The starting design was a 94-residue helical minibinder against a Clostridia protein containing a resolvase/invertase-type recombinase catalytic domain.

Target: MGQGKRAWIYCAIDAPEDRNGALKSQFKQLIDYGEQMGFELVGSSSDVGTTPLWNRNGFRHFIEAVQKEQIDVLLIVNRGRLSRSSMQLARFQILQESYDVDAYSPLEGKIEFGS

Starting design: SLEEEAKRKAIEFLELVKRLAKKYPEKSPEEIAKILAPYIRGLTKRMKREIRKQVLKLLVGEPSNKYVYVLYLTLEVVKREREENGEEEIEDDN

Modelled complex:
């Protein structure tokens, strides 16, 4: 069911800099997962620090690709890479429903928000 | 066109959210959503999807998530009403 779906890899850490290679580690994990699921990687982006989700530059690149209808799947290592804020997640859910974008992680599989 | 109509409805919806929030500062987003449910009730699945797209586009650069959150809650109110009444969502032609 994942074959042919166009995936965007998003990596994020709360630290202001990636001193330990955590972003590279997330990216490698997500590349492997996307290959296993048969996803086509079409883009990737990353963010550092604690900027609110919708103001993050890397996440905005993902949003731009979604709004051009280029993305079917978002790959993240866990839901915490997005937000703990219900309002920010509700905005993400609106995006998902508007453009038919699903979120997946290696640890959670398909991520369902709101329940 | 569907897109033009959806944009008009999205603008009107956002204006209503701002007006209601100003008029009723004590009301929660959930209470405002219940007041706005008639604006969404009866719209086709395709129209609601296009309205969501238009709201997201109109709010580019908006720092507050409150307005889109009210839209989210309004859609949930209408969904729950439909499910409680055993009704199906109005579909568009493919």
């Amino acid at each position: 069911m994942g074959q042919g779906k166009r995936a965007w890899i998003y990596c994020a850490i709360d630290a202001p800099e990636d001193r330990n290679g955590a972003l590279k580690s997330q990216f490698k994990q997500l590349i492997d997962y996307g290959e296993q699921m048969g996803f086509e990687l079409v883009g990737s982006s990353s963010d550092v620090g604690t900027t609110p989700l919708w103001n993050r530059n890397g996440f905005r690149h993902f949003i731009e690709a979604v709004q051009k209808e280029q993305i079917d799947v978002l790959l993240i290592v866990n839901r915490g890479r997005l937000s703990r804020s219900s309002m920010q997640l509700a905005r993400f859910q609106i995006l998902q429903e508007s453009y038919d974008v699903d979120a997946y992680s290696p640890l959670e599989g398909k991520i369902e928000f709101g329940s | 066109s569907l897109e033009e109509e959806a944009k008009r409805k999205a603008i009107e919806f956002l204006e209503l959210v701002k007006r209601l929030a100003k008029k009723y500062p004590e009301k929660s987003p959930e209470e405002i959503a219940k007041i706005l449910a008639p604006y969404i009730r009866g719209l086709t699945k395709r129209m609601k999807r296009e309205i969501r797209k238009q709201v997201l586009k109109l709010l580019v650069g908006e720092p507050s998530n409150k307005y889109v959150y009210v839209l989210y809650l309004t859609l949930e109110v209408v969904k729950r009403e439909r499910e409680e009444n055993g009704e199906e969502e109005i579909e568009d032609d493919n």

Binder helices 3 and 4 sat against the target helix spanning Ser86 to Tyr99. From helix 3, Arg49 and Lys53 formed salt bridges with target Asp100 and Glu69 respectively, while Arg52 and Leu56 rested on target Ile94. From helix 4, Asn65, Val68, Tyr69 and Tyr72 covered the target from Met87 to Ile94. All structures and outcomes here were computed, not measured.

## Variant 1

With K53R, K66E and V68F in place, the binder was predicted to outbind the starting design. Arg53 kept the salt bridge to target Glu69 and added a hydrogen bond to the target's Ser98 backbone, plausibly because arginine offers more donors than lysine. Glu66 grazed target Met87. Phe68 stayed against target Arg91 but left Ile94, which binder Leu71 now reached. The edits, never separated, went forward together as the current lead.

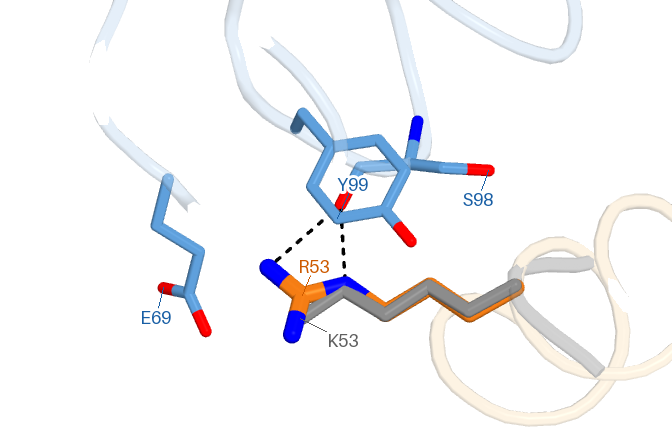
K53R beside target Glu69, Ser98 and Tyr99, with the old side chain gray, the new one orange and target residues blue. Each close-up shows one of several predicted models, with close polar atoms joined by dashes; the text goes by what most predictions agree on, which may be fewer bonds.

## Variant 2

Introduced into the current lead, R49Y and R53Y severely compromised predicted affinity. The arginines had paired with target Asp100 and Glu69, and neutral tyrosines cannot form salt bridges. That explanation remained an inference, since the variant could not be placed reliably.

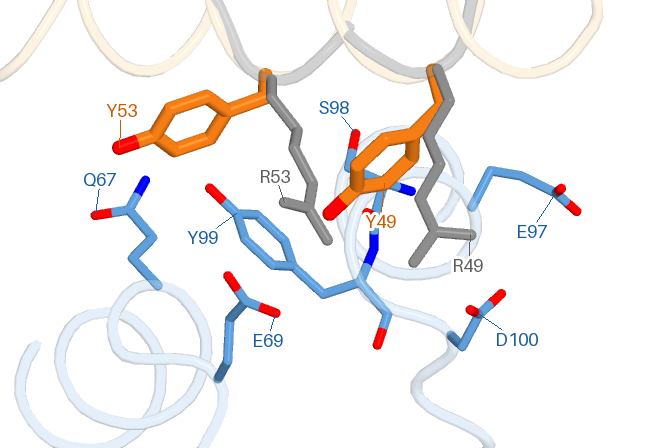
R49Y and R53Y overlaid on the earlier design's pose, near target Glu69, Ser98 and Asp100.

## Variant 3

Once Q54E and N65D were made, modelled binding was far looser than the current lead's, with no dependable arrangement. Binder Gln54 had lacked a steady contact, whereas Asn65 had touched target Met87 and Gln88 and hydrogen-bonded to Arg91. A charge at that snug site was the likelier culprit.

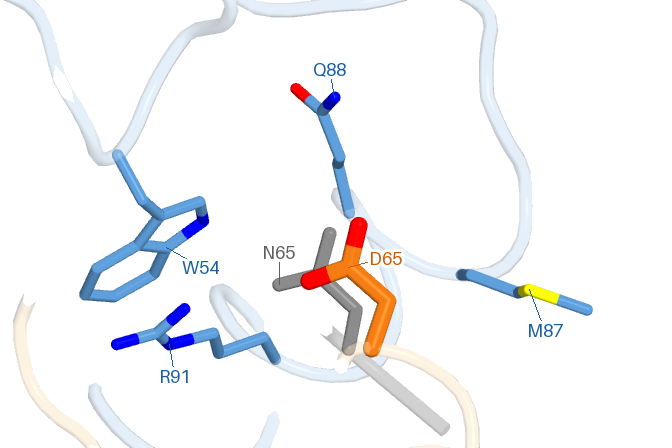
N65D among target Trp54, Met87, Gln88 and Arg91.

## Variant 4

With R49L and L71I, the binder was predicted to fall far short of the current lead, and its placement was uncertain. Leucine could not replace Arg49's salt bridge to target Asp100, and isoleucine's different branching may have spoiled the fit against target Ile94.

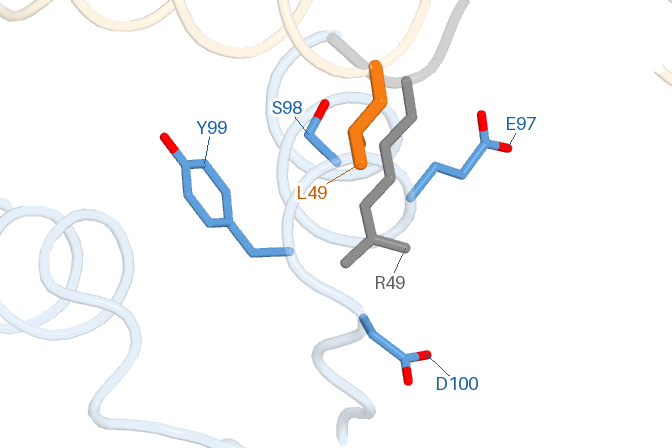
R49L near target Glu97, Ser98, Tyr99 and Asp100.

## Variant 5

Together, K57Y, G61Y and L71W gave a computed affinity far below the current lead's and no trustworthy complex. Binder Lys57 and Gly61 had only brushed the target, while Leu71 had leaned on target Ile94. The bulky rings may have crowded the interface, or the binder's loop may have needed glycine's flexibility.

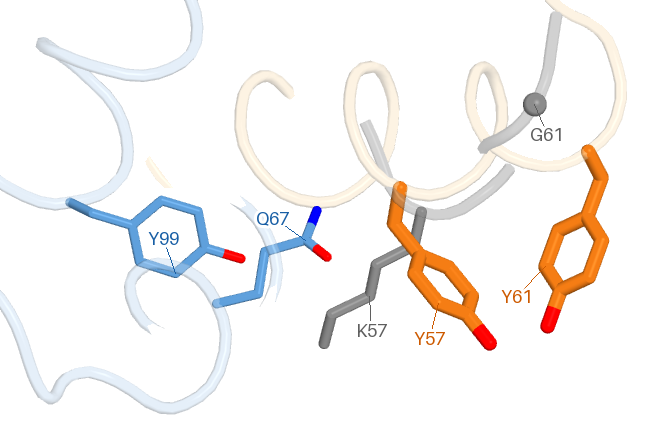
K57Y and G61Y superimposed on the earlier design's pose, with target Gln67 and Tyr99.

## Variant 6

After R53M and F68D, the binder was expected to hold far more loosely than the current lead, and its position was unresolved. Methionine lacked the charge that had engaged target Glu69. Aspartate might have paired with target Arg91, but it removed the ring that had lain against that residue.

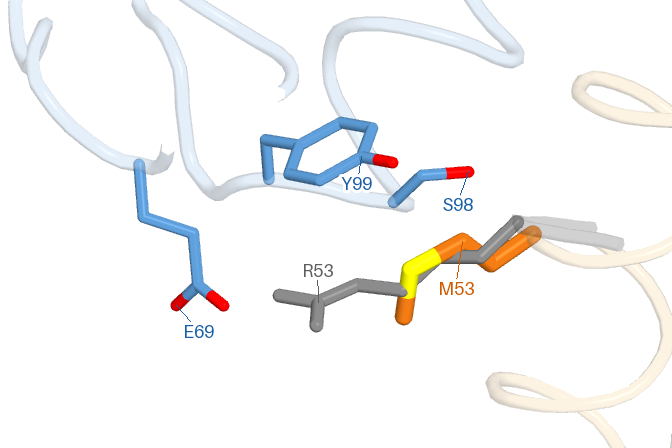
R53M overlaid on the earlier design's pose, beside target Glu69, Ser98 and Tyr99.

## Variant 7

With L71F alone, the binder was predicted to underperform the current lead. Leucine had fitted against target Ile94, and the larger, flatter phenylalanine yielded no reliable geometry. Both are hydrophobic, so shape probably mattered here.

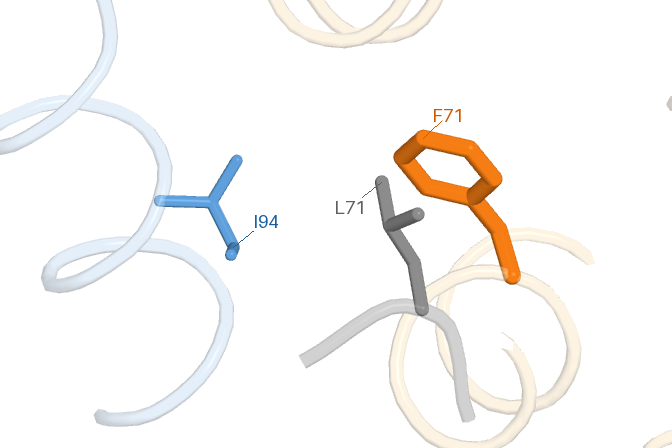
L71F next to target Ile94.

## Variant 8

Introduced by itself into the current lead, Y72L sharply reduced predicted affinity and left the docking in doubt. Tyrosine had spanned target Ala90, Gln93 and Ile94, a partly polar patch that probably suited its broad ring and hydroxyl better than a smaller aliphatic group.

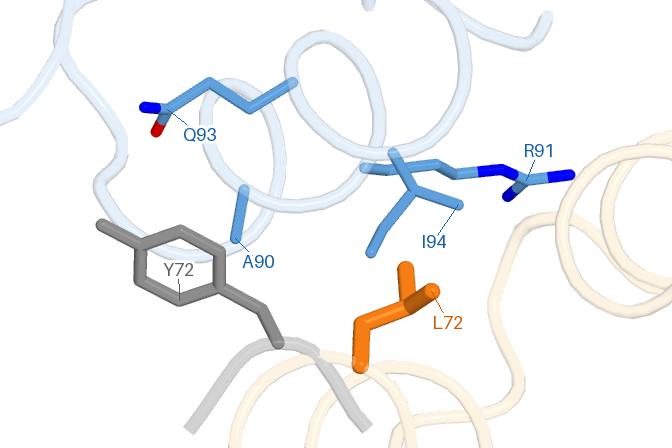
Y72L superimposed on the earlier design's pose, facing target Ala90, Gln93 and Ile94.

## Variant 9

Once N65H and F68L were in, modelled binding was much looser than the current lead's, with no clear placement. Both original residues had engaged target Arg91. Histidine may have misaligned the hydrogen bond, and leucine offered less packing surface than phenylalanine.

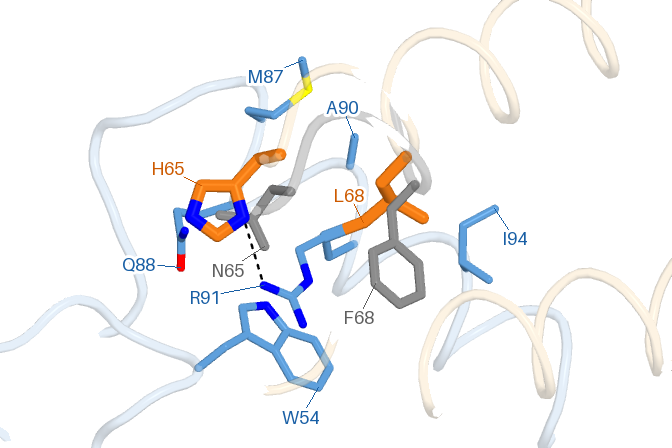
N65H and F68L near target Met87, Gln88, Arg91 and Ile94.

## Variant 10

With R19E and E76R in place, the binder was predicted to outbind the current lead. Binder position 19 had no steady target contact before or after. Glu76 had none either, but Arg76 formed a salt bridge with target Glu97, plausibly turning repulsion into attraction. Binder Arg52 left that glutamate, and Leu56 reached target Tyr99. Both edits were kept, their separate contributions unknown.

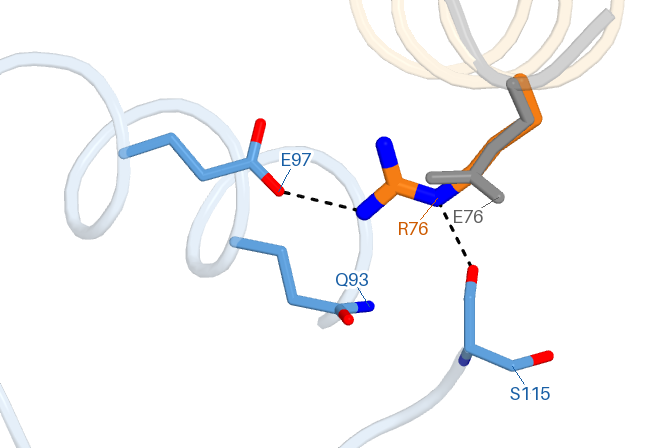
E76R with target Gln93, Glu97 and Ser115.

## Variant 11

Added to the current lead, E12K improved predicted affinity and was carried forward. Neither side chain at this position in binder helix 1 steadily touched the target, so contacts did not explain the gain.

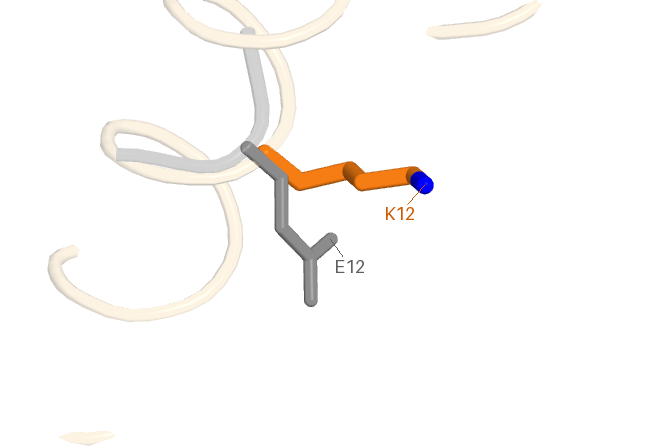
E12K, with no target residue close enough to draw.

## Variant 12

After F68I and Y72L, computed binding was far looser than the current lead's. Phe68 had by now regained target Ile94 alongside Arg91, and Ile68 touched both. Leu72 also kept tyrosine's partners, and binder Arg76 gained a hydrogen bond to target Gln93. The contacts did not account for the loss, though smaller side chains may have covered the same residues less fully.

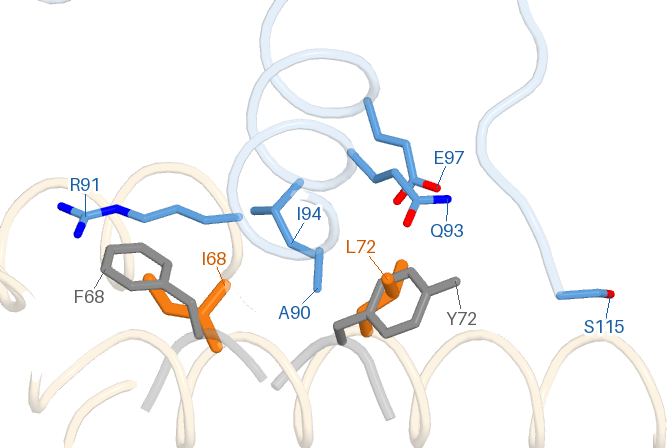
F68I and Y72L against target Ala90, Arg91, Gln93 and Ile94.

## Variant 13

With L59F and N65S, the binder was predicted to roughly match the current lead, which stayed unchanged. Ser65 lost target Gln88 but kept Met87 and the hydrogen bond to Arg91. Binder Leu59 had only skimmed that arginine; now the Phe59 and Gly61 backbones hydrogen-bonded to it, while the Glu62 backbone switched from it to target Asn55. Binder Val60 also met target Arg60. Gains and losses seemingly cancelled.

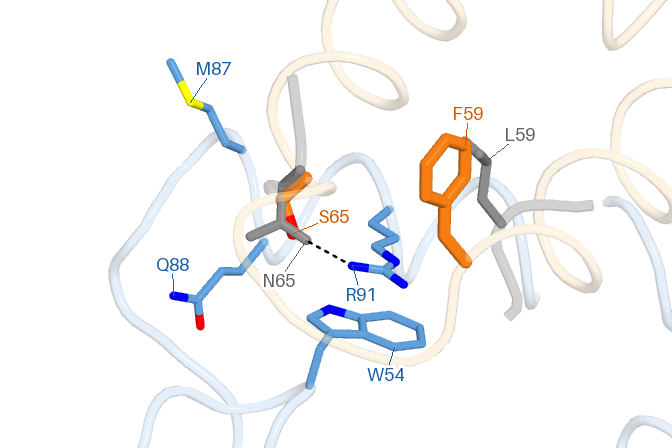
L59F and N65S with target Trp54, Met87, Gln88 and Arg91.

## Variant 14

Introduced into the current lead, R52Y, R53P and Y69K greatly weakened predicted affinity, leaving no credible complex. Arg52 had rested on target Ile94, Arg53 had paired with target Glu69, and binder Tyr69 had covered target Ser86, Met87 and Ala90. Besides replacing these side chains, the edits put a proline in helix 3, probably distorting it.

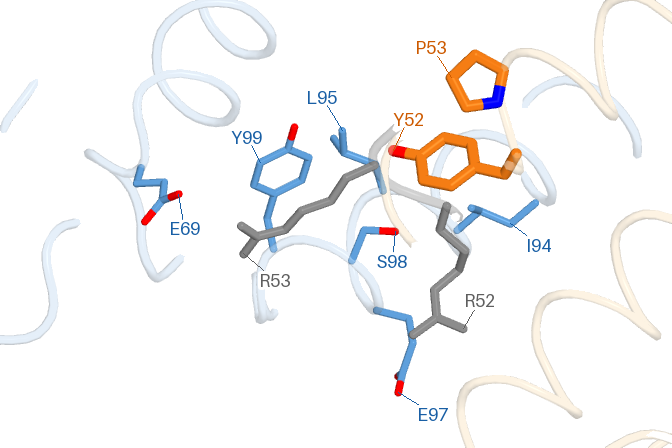
R52Y and R53P near target Glu69, Ile94, Ser98 and Tyr99.

## Variant 15

Once L59Q and L71S were made, the binder was modelled to hold much more loosely than the current lead. Position 59 still just grazed target Arg91, but Ser71 lost target Ile94. Binder Phe68 spread onto target Met87 and Ala90, while Arg49 lost its hydrogen bond and Arg53 its packing at target Ser98. Removing leucine's support may have let the binder shift.

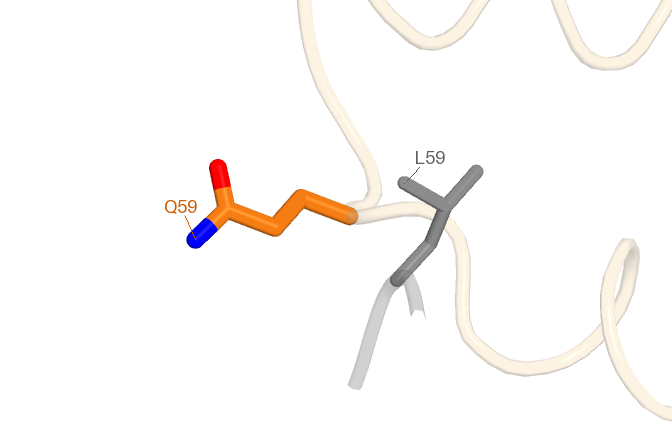
L59Q with the old binder laid onto the new pose and no target residue near enough to draw.

## Variant 16

With K57E in place, the binder was predicted to underperform the current lead. Both side chains only brushed target Tyr99, so direct contacts offered no explanation. A negative charge may have been unwelcome on the helix that engaged target Glu69 and Asp100.

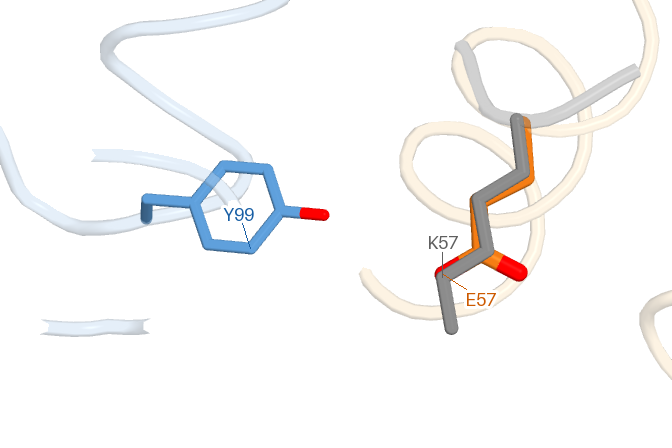
K57E beside target Tyr99.

## What the target favored

The best design was variant 11, carrying E12K, R19E, K53R, K66E, V68F and E76R. It was predicted to bind far better than the starting design, through a confidently modelled interface.

Final design: SLEEEAKRKAIKFLELVKELAKKYPEKSPEEIAKILAPYIRGLTKRMKREIRRQVLKLLVGEPSNEYFYVLYLTLRVVKREREENGEEEIEDDN

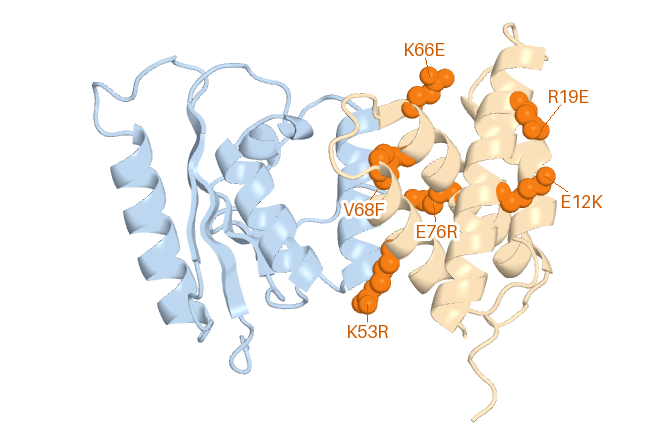
The final complex, with the target pale blue, the binder pale orange and side chains that differ from the start as orange spheres.

On binder helix 3, the predictions favored arginines at 49 and 53, pairing with target Asp100 and Glu69 and hydrogen-bonding to the Ser98 backbone. Lysine beat glutamate at binder positions 12 and 57 despite little or no contact. Support for binder Arg76 was less certain, since it arrived with another edit and its salt bridge was not among the final contacts.

At the centre, they favored enclosing target Ile94 with binder Arg52, Leu56, Phe68, Leu71 and Tyr72, while binder Tyr69 covered target Met87 and Ala90. Single edits supported leucine at 71 and tyrosine at 72; phenylalanine at 68 was tested only in combinations. Target Arg91 was held by hydrogen bonds to the binder's loop backbone and to a small, neutral polar residue at 65, either asparagine or, alongside L59F, serine.

The predictions argued against removing helix 3's positive charges or placing proline there, shrinking the aromatic side chains of helix 4, and changing the size or shape of binder Leu71.